# Editing a nanobody against a dinitrogenase iron-molybdenum cofactor biosynthesis domain-containing protein

The target, a bacterial dinitrogenase iron-molybdenum cofactor biosynthesis domain-containing protein: MTLHKIAIPILGEEIVPRFDLTTEVIILTTVNDSDIQDKKIIVLPRSSSDELCHTLLAQDINTLICGAIEDEYYEFLKWKKIKVFDGVSGAWASAFKRWQTQTLNPGDILFTRMVEGNFI

The starting nanobody, numbered sequentially: EVQLVESGGGVVQPGGSLRLSCAASGSRRRILQWYWYRQAAGIERELIATIDLVRITKYVDSVKGRFTISRDNSENTMYLQMNSLRAEDTGLYYCAAIQSGRSDSPIYWGQGTLVTVSS

Modelled complex:
């Protein structure tokens, strides 16, 4: 049995566009890299890259799915052996599903916008 | 290449205090992790404190509660505040660092600053 912890900075149902503006993080604990064993939301005492990184390390996070992140924090998290999918936008649940199926890529745009009366 | 220069060593009486500094130059990249080591005569170099980019700290038990490591990212500088100094704290104090943006994560070393605690 292998536990894998995924963190996603969120604002409501969506991924926070900027890592440094995060106030809430959803943490998903998965078994065998697929099945959800646990889900929780942590509220940060303040929005900052330092505070978010501190939370990620304290929670033993394996994978981060986030929006835009400053290069120095990206390199720090990689140095700490955290897998980072950065530049991801849209619904956090959609990003998580793509991670589960191994189809998530950095920079993915995962929300639907009404354009001239069509959905995509 | 980053270059590290320690300062602030000197002679102090037992119970006294010193503040060591380590300045990084030669690169704009921030330090991912800073280290303080010390070496007493006849003893191998000992890691005593670390601080990472997000200011998570670690200390060996022998200095815990007496020494405080800190960093100033805007000046690319690390500090060691040493309080309640004892004779056994005498030694050569080295800073070391790992720099961002390097996949091999090499450790850079300063040349050391001497701390002498004597009555």
């Amino acid at each position: 049995m292998t536990l894998h912890k995924i963190a996603i900075p969120i604002l409501g149902e969506e991924i926070v566009p900027r890592f440094d503006l995060t106030t809430e993080v959803i943490i998903l604990t998965t078994v065998n890299d697929s099945d959800i064993q646990d889900k929780k939301i942590i509220v940060l005492p303040r929005s900052s890259s330092d505070e978010l990184c501190h939370t990620l390390l304290a929670q033993d996070i394996n994978t981060l799915i986030c929006g835009a992140i400053e290069d120095e924090y990206y390199e720090f998290l990689k140095w700490k052996k955290i897998k980072v999918f950065d530049g991801v936008s849209g619904a956090w649940a959609s990003a998580f599903k793509r991670w589960q199926t191994q189809t998530l890529n950095p920079g993915d745009i995962l929300f639907t916008r009404m354009v001239e009366g069509n959905f995509i | 290449e980053v270059q590290l220069v320690e300062s602030g060593g000197g002679v102090v009486q037992p119970g006294g205090s010193l503040r060591l500094s380590c300045a990084a130059s030669g690169s704009r990249r921030r330090i991912l992790q800073w280290y303080w080591y010390r070496q007493a005569a006849g003893i191998e170099r000992e890691l005593i404190a670390t601080i990472d980019l997000v200011r998570i700290t670690k200390y060996v038990d022998s200095v815990k509660g007496r020494f405080t490591i800190s960093r100033d990212n805007s000046e690319n500088t690390m500090y060691l505040q040493m309080n309640s100094l004892r004779a056994e704290d005498t030694g050569l104090y080295y800073c070391a660092a790992i720099q961002s943006g390097r996949s091999d994560s090499p450790i850079y070393w300063g040349q050391g600053t001497l701390v002498t605690v004597s009555s």

All structures and binding effects here were computed rather than measured, and they may be mistaken.

## CDR2 and position 32 of CDR1

The first candidate put tryptophan in place of Val54 and tyrosine in place of Arg55 in the binder's CDR2, and the predicted verdict was strongly detrimental. Val54 had rested against target Asp50, Cys53 and Phe76, while Arg55 had formed a salt bridge with that aspartate. No reliable pose emerged, so crowding and the lost charge were both only possible causes.

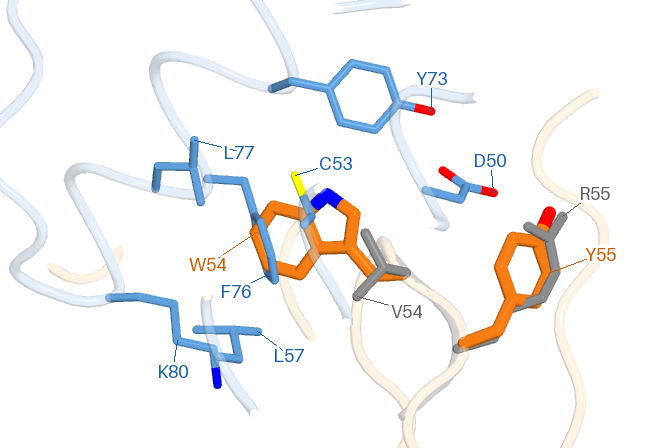
Tryptophan in place of Val54 and tyrosine in place of Arg55, overlaid on the earlier pose, with old side chains gray, new ones orange and target residues, including Asp50, Cys53 and Phe76, blue. These views use one predicted model apiece and draw its polar contacts as dashes; a bond that most other predictions lack is treated as absent in the text.

With glycine in place of Leu32 and aspartate in place of Leu53, the binder was expected to hold the target far more weakly. Between them, these leucines had covered target Tyr73, Phe76 and Trp79. The candidate could not be placed with confidence, plausibly because an aromatic surface had lost its nonpolar partners.

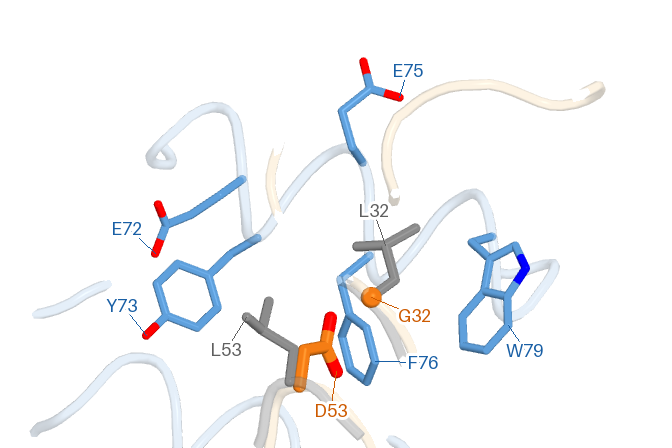
Glycine in place of Leu32 and aspartate in place of Leu53, overlaid on the earlier pose near target Tyr73, Phe76 and Trp79.

For predicted binding, isoleucine in place of Val54 with proline in place of Ser105 was about neutral, and the pair was dropped. Ile54 additionally reached target His54 and Tyr73, and binder Ser100 met target Glu75, but binder Asp52 lost its salt bridge to target Lys80. Position 105, in CDR3, made no lasting contact either way.

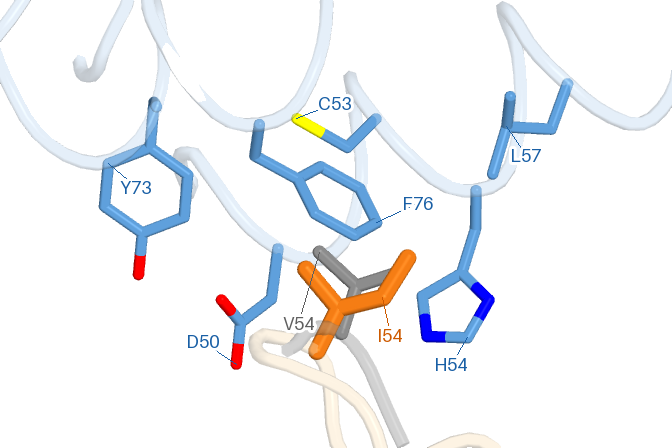
Isoleucine in place of Val54 beside target Asp50, Cys53, His54, Tyr73 and Phe76.

Asparagine in place of Leu32 was expected to lower affinity. It still touched target Phe76 and Trp79, so the difference probably lay in chemistry: a polar amide is costlier to bury against aromatic rings than a hydrocarbon is.

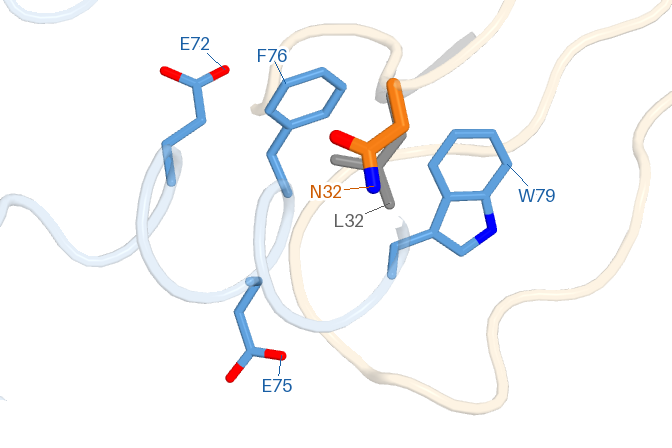
Asparagine in place of Leu32 near target Phe76 and Trp79.

Carrying only isoleucine in place of Val54, the binder was predicted to attach more firmly, and this became the running best. Ile54 kept valine's partners, added packing against target His54 and gained a backbone hydrogen bond to it. One extra carbon apparently improved the fit, a benefit that the proline had seemingly cancelled earlier.

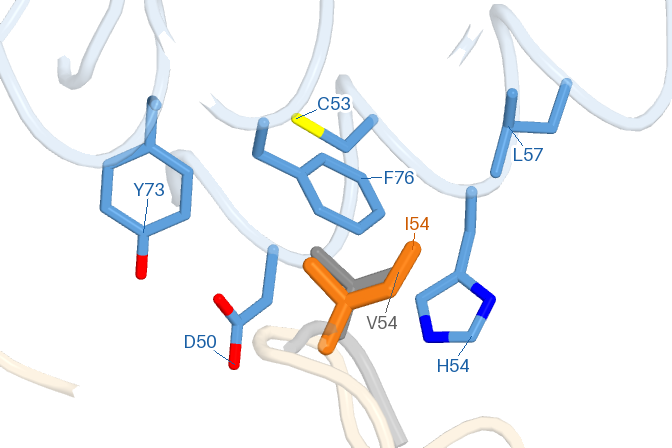
Isoleucine in place of Val54 among target Asp50, Cys53, His54 and Phe76.

Next came tryptophan in place of Leu32 with valine in place of Asp52, and the computed verdict was severely detrimental. In the running best, Leu32 lay against target Glu75 and Phe76, while Asp52 touched target Phe76 and paired with Lys80. Without a trustworthy pose, the effects of added bulk and lost charge remained guesses.

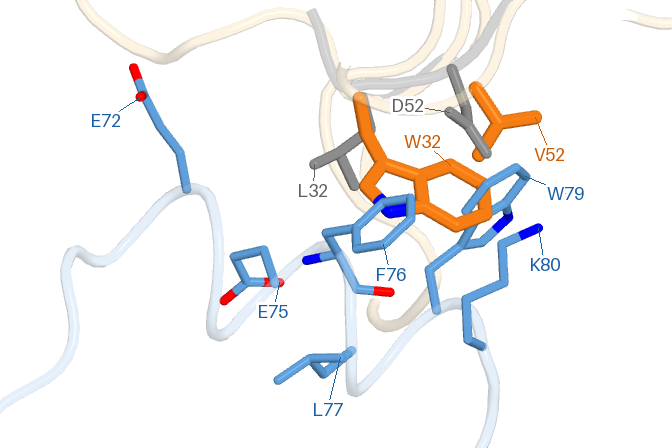
Tryptophan in place of Leu32 and valine in place of Asp52, overlaid on the earlier pose near target Glu75, Phe76 and Lys80.

With threonine in place of Ile56, the target was predicted to be held about as tightly, so the running best stood. Isoleucine had leaned on target His54, which threonine only grazed, suggesting that this contact contributed little.

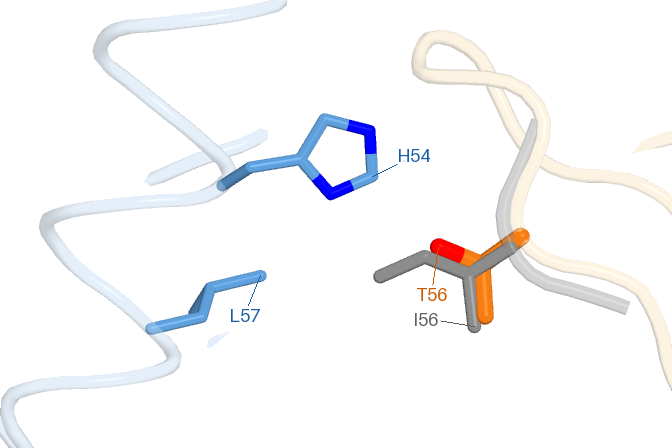
Threonine in place of Ile56 near target His54 and Leu57.

For modelled binding, glutamate in place of Asp52 with phenylalanine in place of Ile54 was highly detrimental. Both original residues had touched target Phe76, and their larger replacements gave no dependable pose. As with tryptophan, a ring at binder position 54 may have been too big, though neither ring was tried alone.

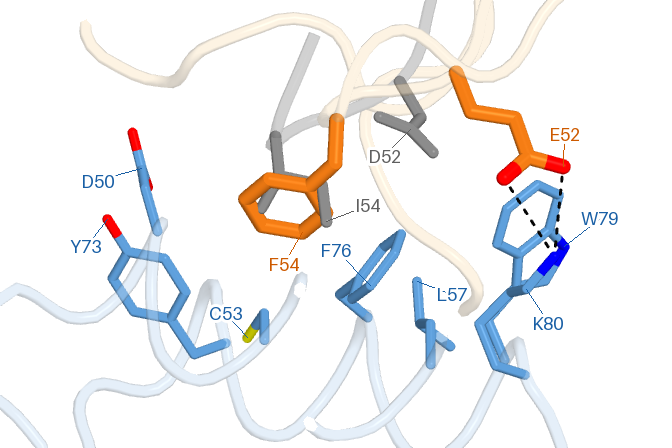
Glutamate in place of Asp52 and phenylalanine in place of Ile54 near target Cys53, Phe76 and Lys80.

Phenylalanine in place of Leu32 was expected to reduce affinity sharply. The ring kept target Glu75 and Phe76 and added Trp79, but binder Ile54 lost its backbone hydrogen bond to target His54. Extra bulk in CDR1 may have shifted the seating of CDR2.

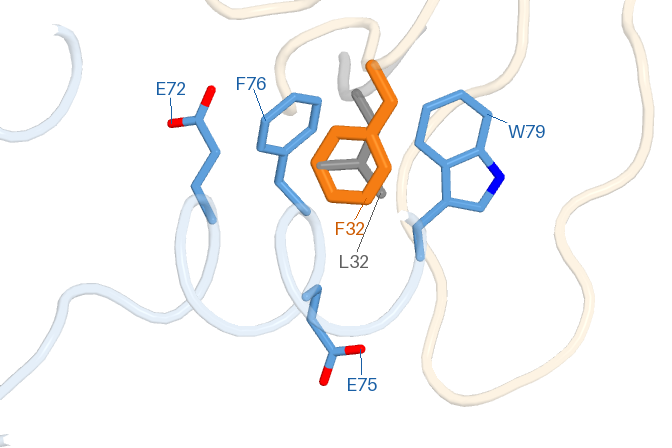
Phenylalanine in place of Leu32 beside target Glu75, Phe76 and Trp79.

## Around the target's acidic stretch

Carrying tyrosine in place of Arg30 in CDR1, the binder was predicted to attach about as firmly, and the edit was not kept. Arginine had made salt bridges to target Glu70 and Glu72, a backbone hydrogen bond to Glu72, and packing contacts with Glu72 and Tyr73. Tyrosine retained only the Glu72 packing, so those charge pairs seemed dispensable, perhaps because water competed for them.

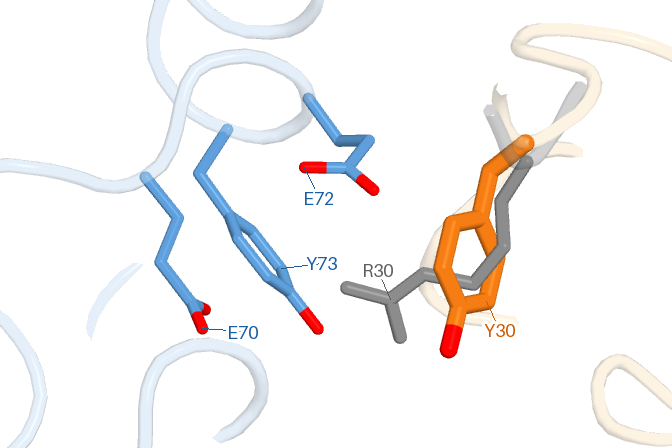
Tyrosine in place of Arg30 near target Glu70, Glu72 and Tyr73.

Isoleucine in place of Leu53 came with aspartate in place of Gly101, and the predicted verdict was heavily detrimental. Ile53 lost touch with target Tyr73. In CDR3, Asp101 reached target Lys78 and Trp79 but gave up glycine's backbone hydrogen bond to Glu75 and brought a negative charge close to that glutamate. Either poorer packing or repulsion could have been responsible.

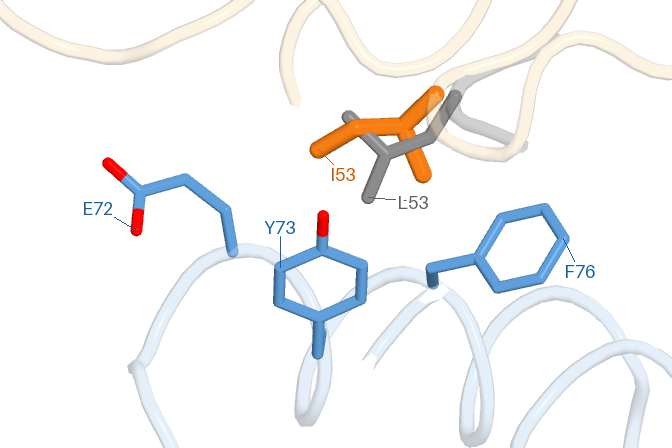
Isoleucine in place of Leu53 beside target Glu72, Tyr73 and Phe76.

With tyrosine in place of Arg29, the binder was expected to hold the target more weakly. This CDR1 position traded a salt bridge with target Asp71 for packing against Glu72. The cost could have come from losing the charge or from accommodating the ring.

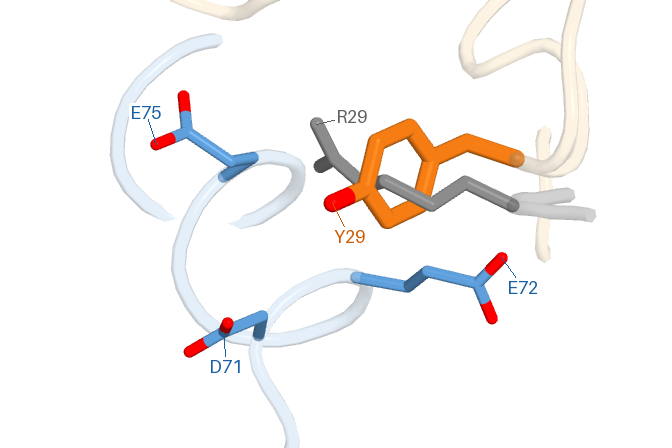
Tyrosine in place of Arg29 near target Asp71, Glu72 and Glu75.

For predicted binding, histidine in place of both Arg29 and Arg30 was roughly neutral, leaving the running best unchanged. His29 made no stable contact, and His30 merely rested on target Glu72. Elsewhere, binder Ser100 gained target Glu75, while binder Ile54 lost its backbone hydrogen bond. Since the arginines' salt bridges all vanished here, lost charge alone seemed a poor explanation for the Tyr29 result.

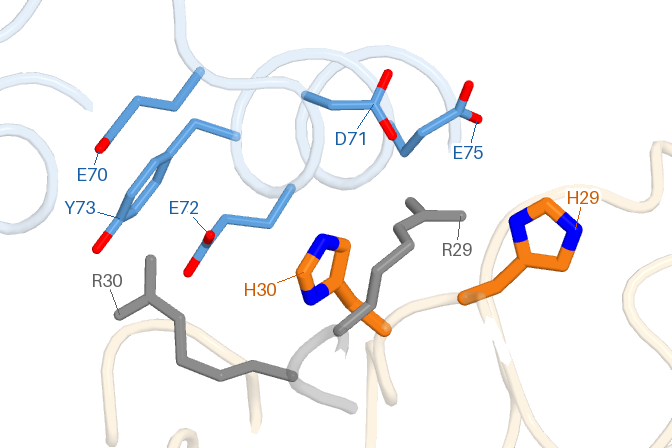
Histidine in place of Arg29 and Arg30 near target Glu70, Asp71 and Glu72.

Asparagine in place of Arg30 with threonine in place of Ile56 was expected to raise affinity, and both entered the running best. Asn30 gave up the salt bridges but kept the backbone hydrogen bond to target Glu72 and added another hydrogen bond to it. Binder Arg29 also settled against that glutamate. Thr56 again only brushed target His54 and had been neutral alone, which pointed to Asn30 as the likelier contributor.

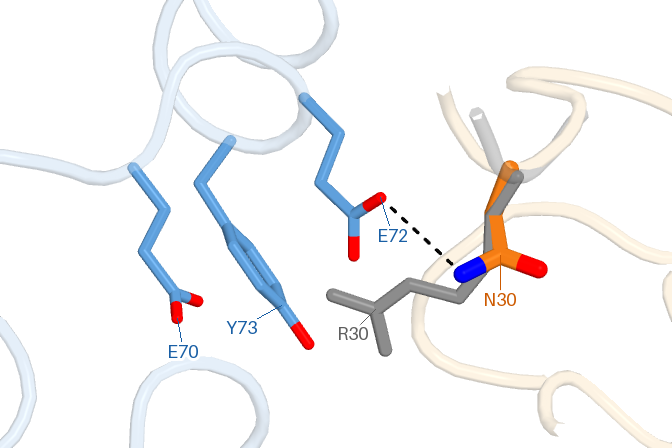
Asparagine in place of Arg30 beside target Glu70, Glu72 and Tyr73.

## CDR3, CDR2 and the target's aromatic face

Carrying glycine in place of Ser103 and glutamate in place of Ile107, the binder was predicted to attach more firmly, and both CDR3 edits were kept. Neither original residue had made a steady contact, nor did Glu107. Target Trp79 now formed hydrogen bonds with the binder's Gly103 backbone and Asp104, and binder Ile54 reached target Tyr73. Meanwhile, binder Ser100 and Gly101 lost hydrogen bonds to target Glu75. Glycine's flexibility may have let the loop rearrange, but neither edit was tried alone.

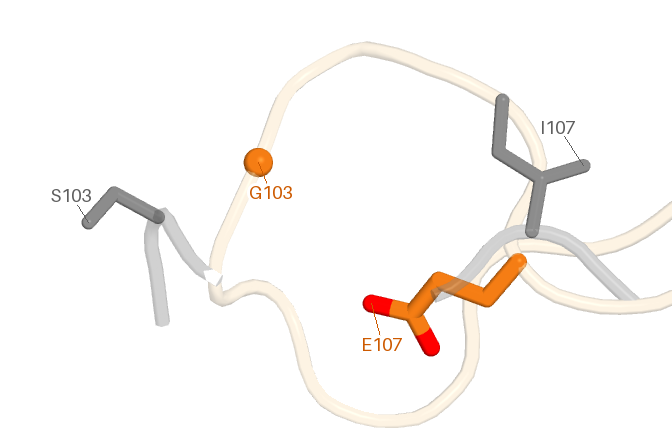
Glycine in place of Ser103 and glutamate in place of Ile107, with the old binder overlaid on the new pose.

Glutamine in place of Ile54 followed, and the computed verdict was strongly detrimental. It formed hydrogen bonds to target Asp50 and the His54 backbone, and binder Asp52 regained target Lys80. However, the binder lost the Arg55 salt bridge, the Leu53 contact with target Glu72 and the Asp104 bond to target Trp79. The new polar bonds apparently could not replace a snug nonpolar fit.

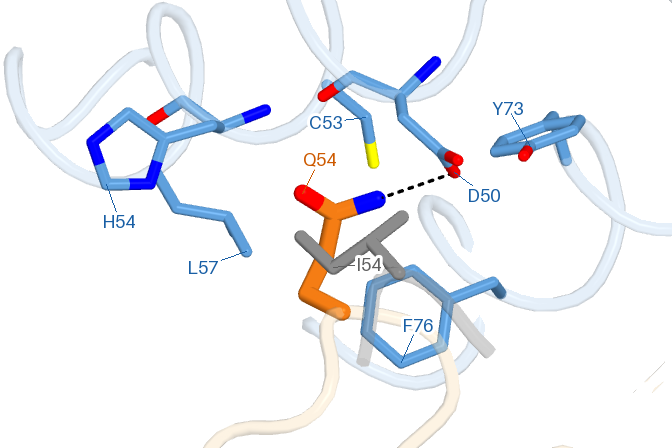
Glutamine in place of Ile54 among target Asp50, Cys53, His54 and Phe76.

With glutamate in place of Asp104, the target was expected to be held about equally tightly, and aspartate stayed. The longer side chain only skimmed target Trp79, implying that aspartate's hydrogen bond there mattered little.

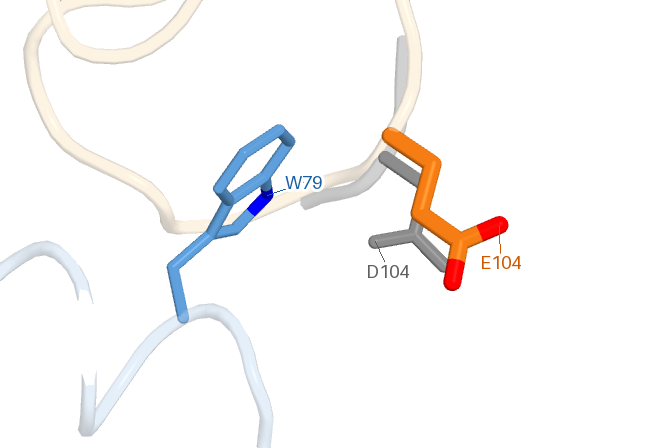
Glutamate in place of Asp104 near target Trp79.

For modelled binding, tryptophan in place of Leu53 with histidine in place of Ser100 was detrimental. Trp53 kept leucine's partners, target Glu72, Tyr73 and Phe76, while His100 lost serine's faint touch on target Glu75. Binder Asn30 lost its backbone hydrogen bond and Asp104 its bond to target Trp79, perhaps because added bulk displaced the loops.

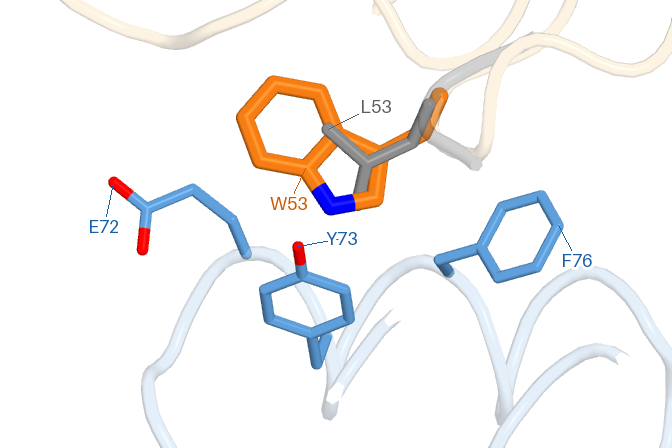
Tryptophan in place of Leu53 beside target Glu72, Tyr73 and Phe76.

Histidine in place of Leu53 with threonine in place of Ser100 was expected to lower affinity greatly. His53 touched the same residues as leucine, and Thr100 made no lasting contact. Binder Arg29 left target Glu72 for a salt bridge with Glu75, binder Leu32 lost Glu75, and Asp104 again lost its hydrogen bond. A polar ring may have suited this aromatic surface poorly, though the edits were not separated.

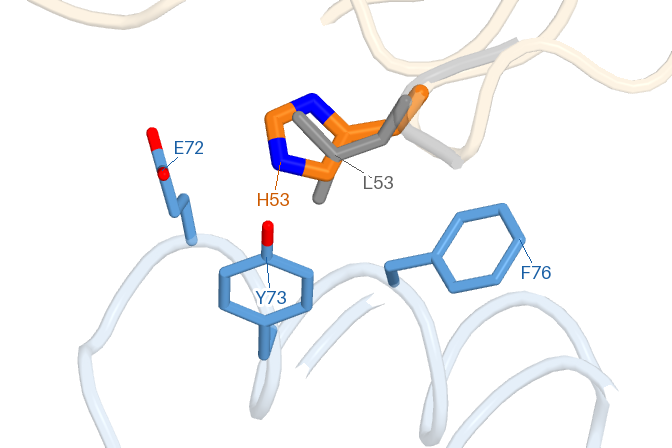
Histidine in place of Leu53 near target Glu72, Tyr73 and Phe76.

## The whole interface

The best design overall carried Asn30, Ile54, Thr56, Gly103 and Glu107, and was predicted to bind far better than the start: EVQLVESGGGVVQPGGSLRLSCAASGSRRNILQWYWYRQAAGIERELIATIDLIRTTKYVDSVKGRFTISRDNSENTMYLQMNSLRAEDTGLYYCAAIQSGRGDSPEYWGQGTLVTVSS

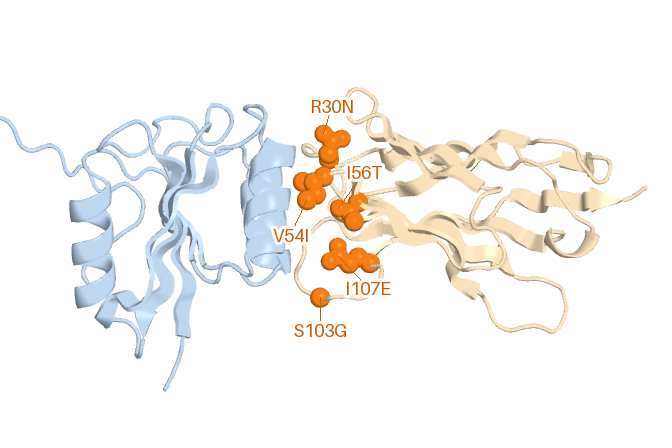
The final complex, with the target pale blue, the binder pale orange and side chains that differ from the start as orange spheres.

The predictions favored medium-sized aliphatic side chains against the target's helical face around Tyr73, Phe76 and Trp79. In the binder, that meant leucine at positions 32 and 53 and isoleucine at 54, all meeting target Phe76. Around this core, binder Arg55 and Arg29 paired with target Asp50 and Asp71 respectively, and binder Gln33 and Ile98 lay against target Trp79.

At the edges, the predictions favored a small hydrogen-bonding amide at binder position 30 and a CDR3 backbone able to reach target Trp79, as seen with Gly103 and Glu107 together. Binder positions 30, 56 and 104 tolerated change. The edits to avoid were aromatic or polar residues at 32, 53 and 54, tyrosine at 29 and possibly an acid at 101, beside target Glu75. Several were tried only in pairs, but every candidate carrying one was predicted to bind worse.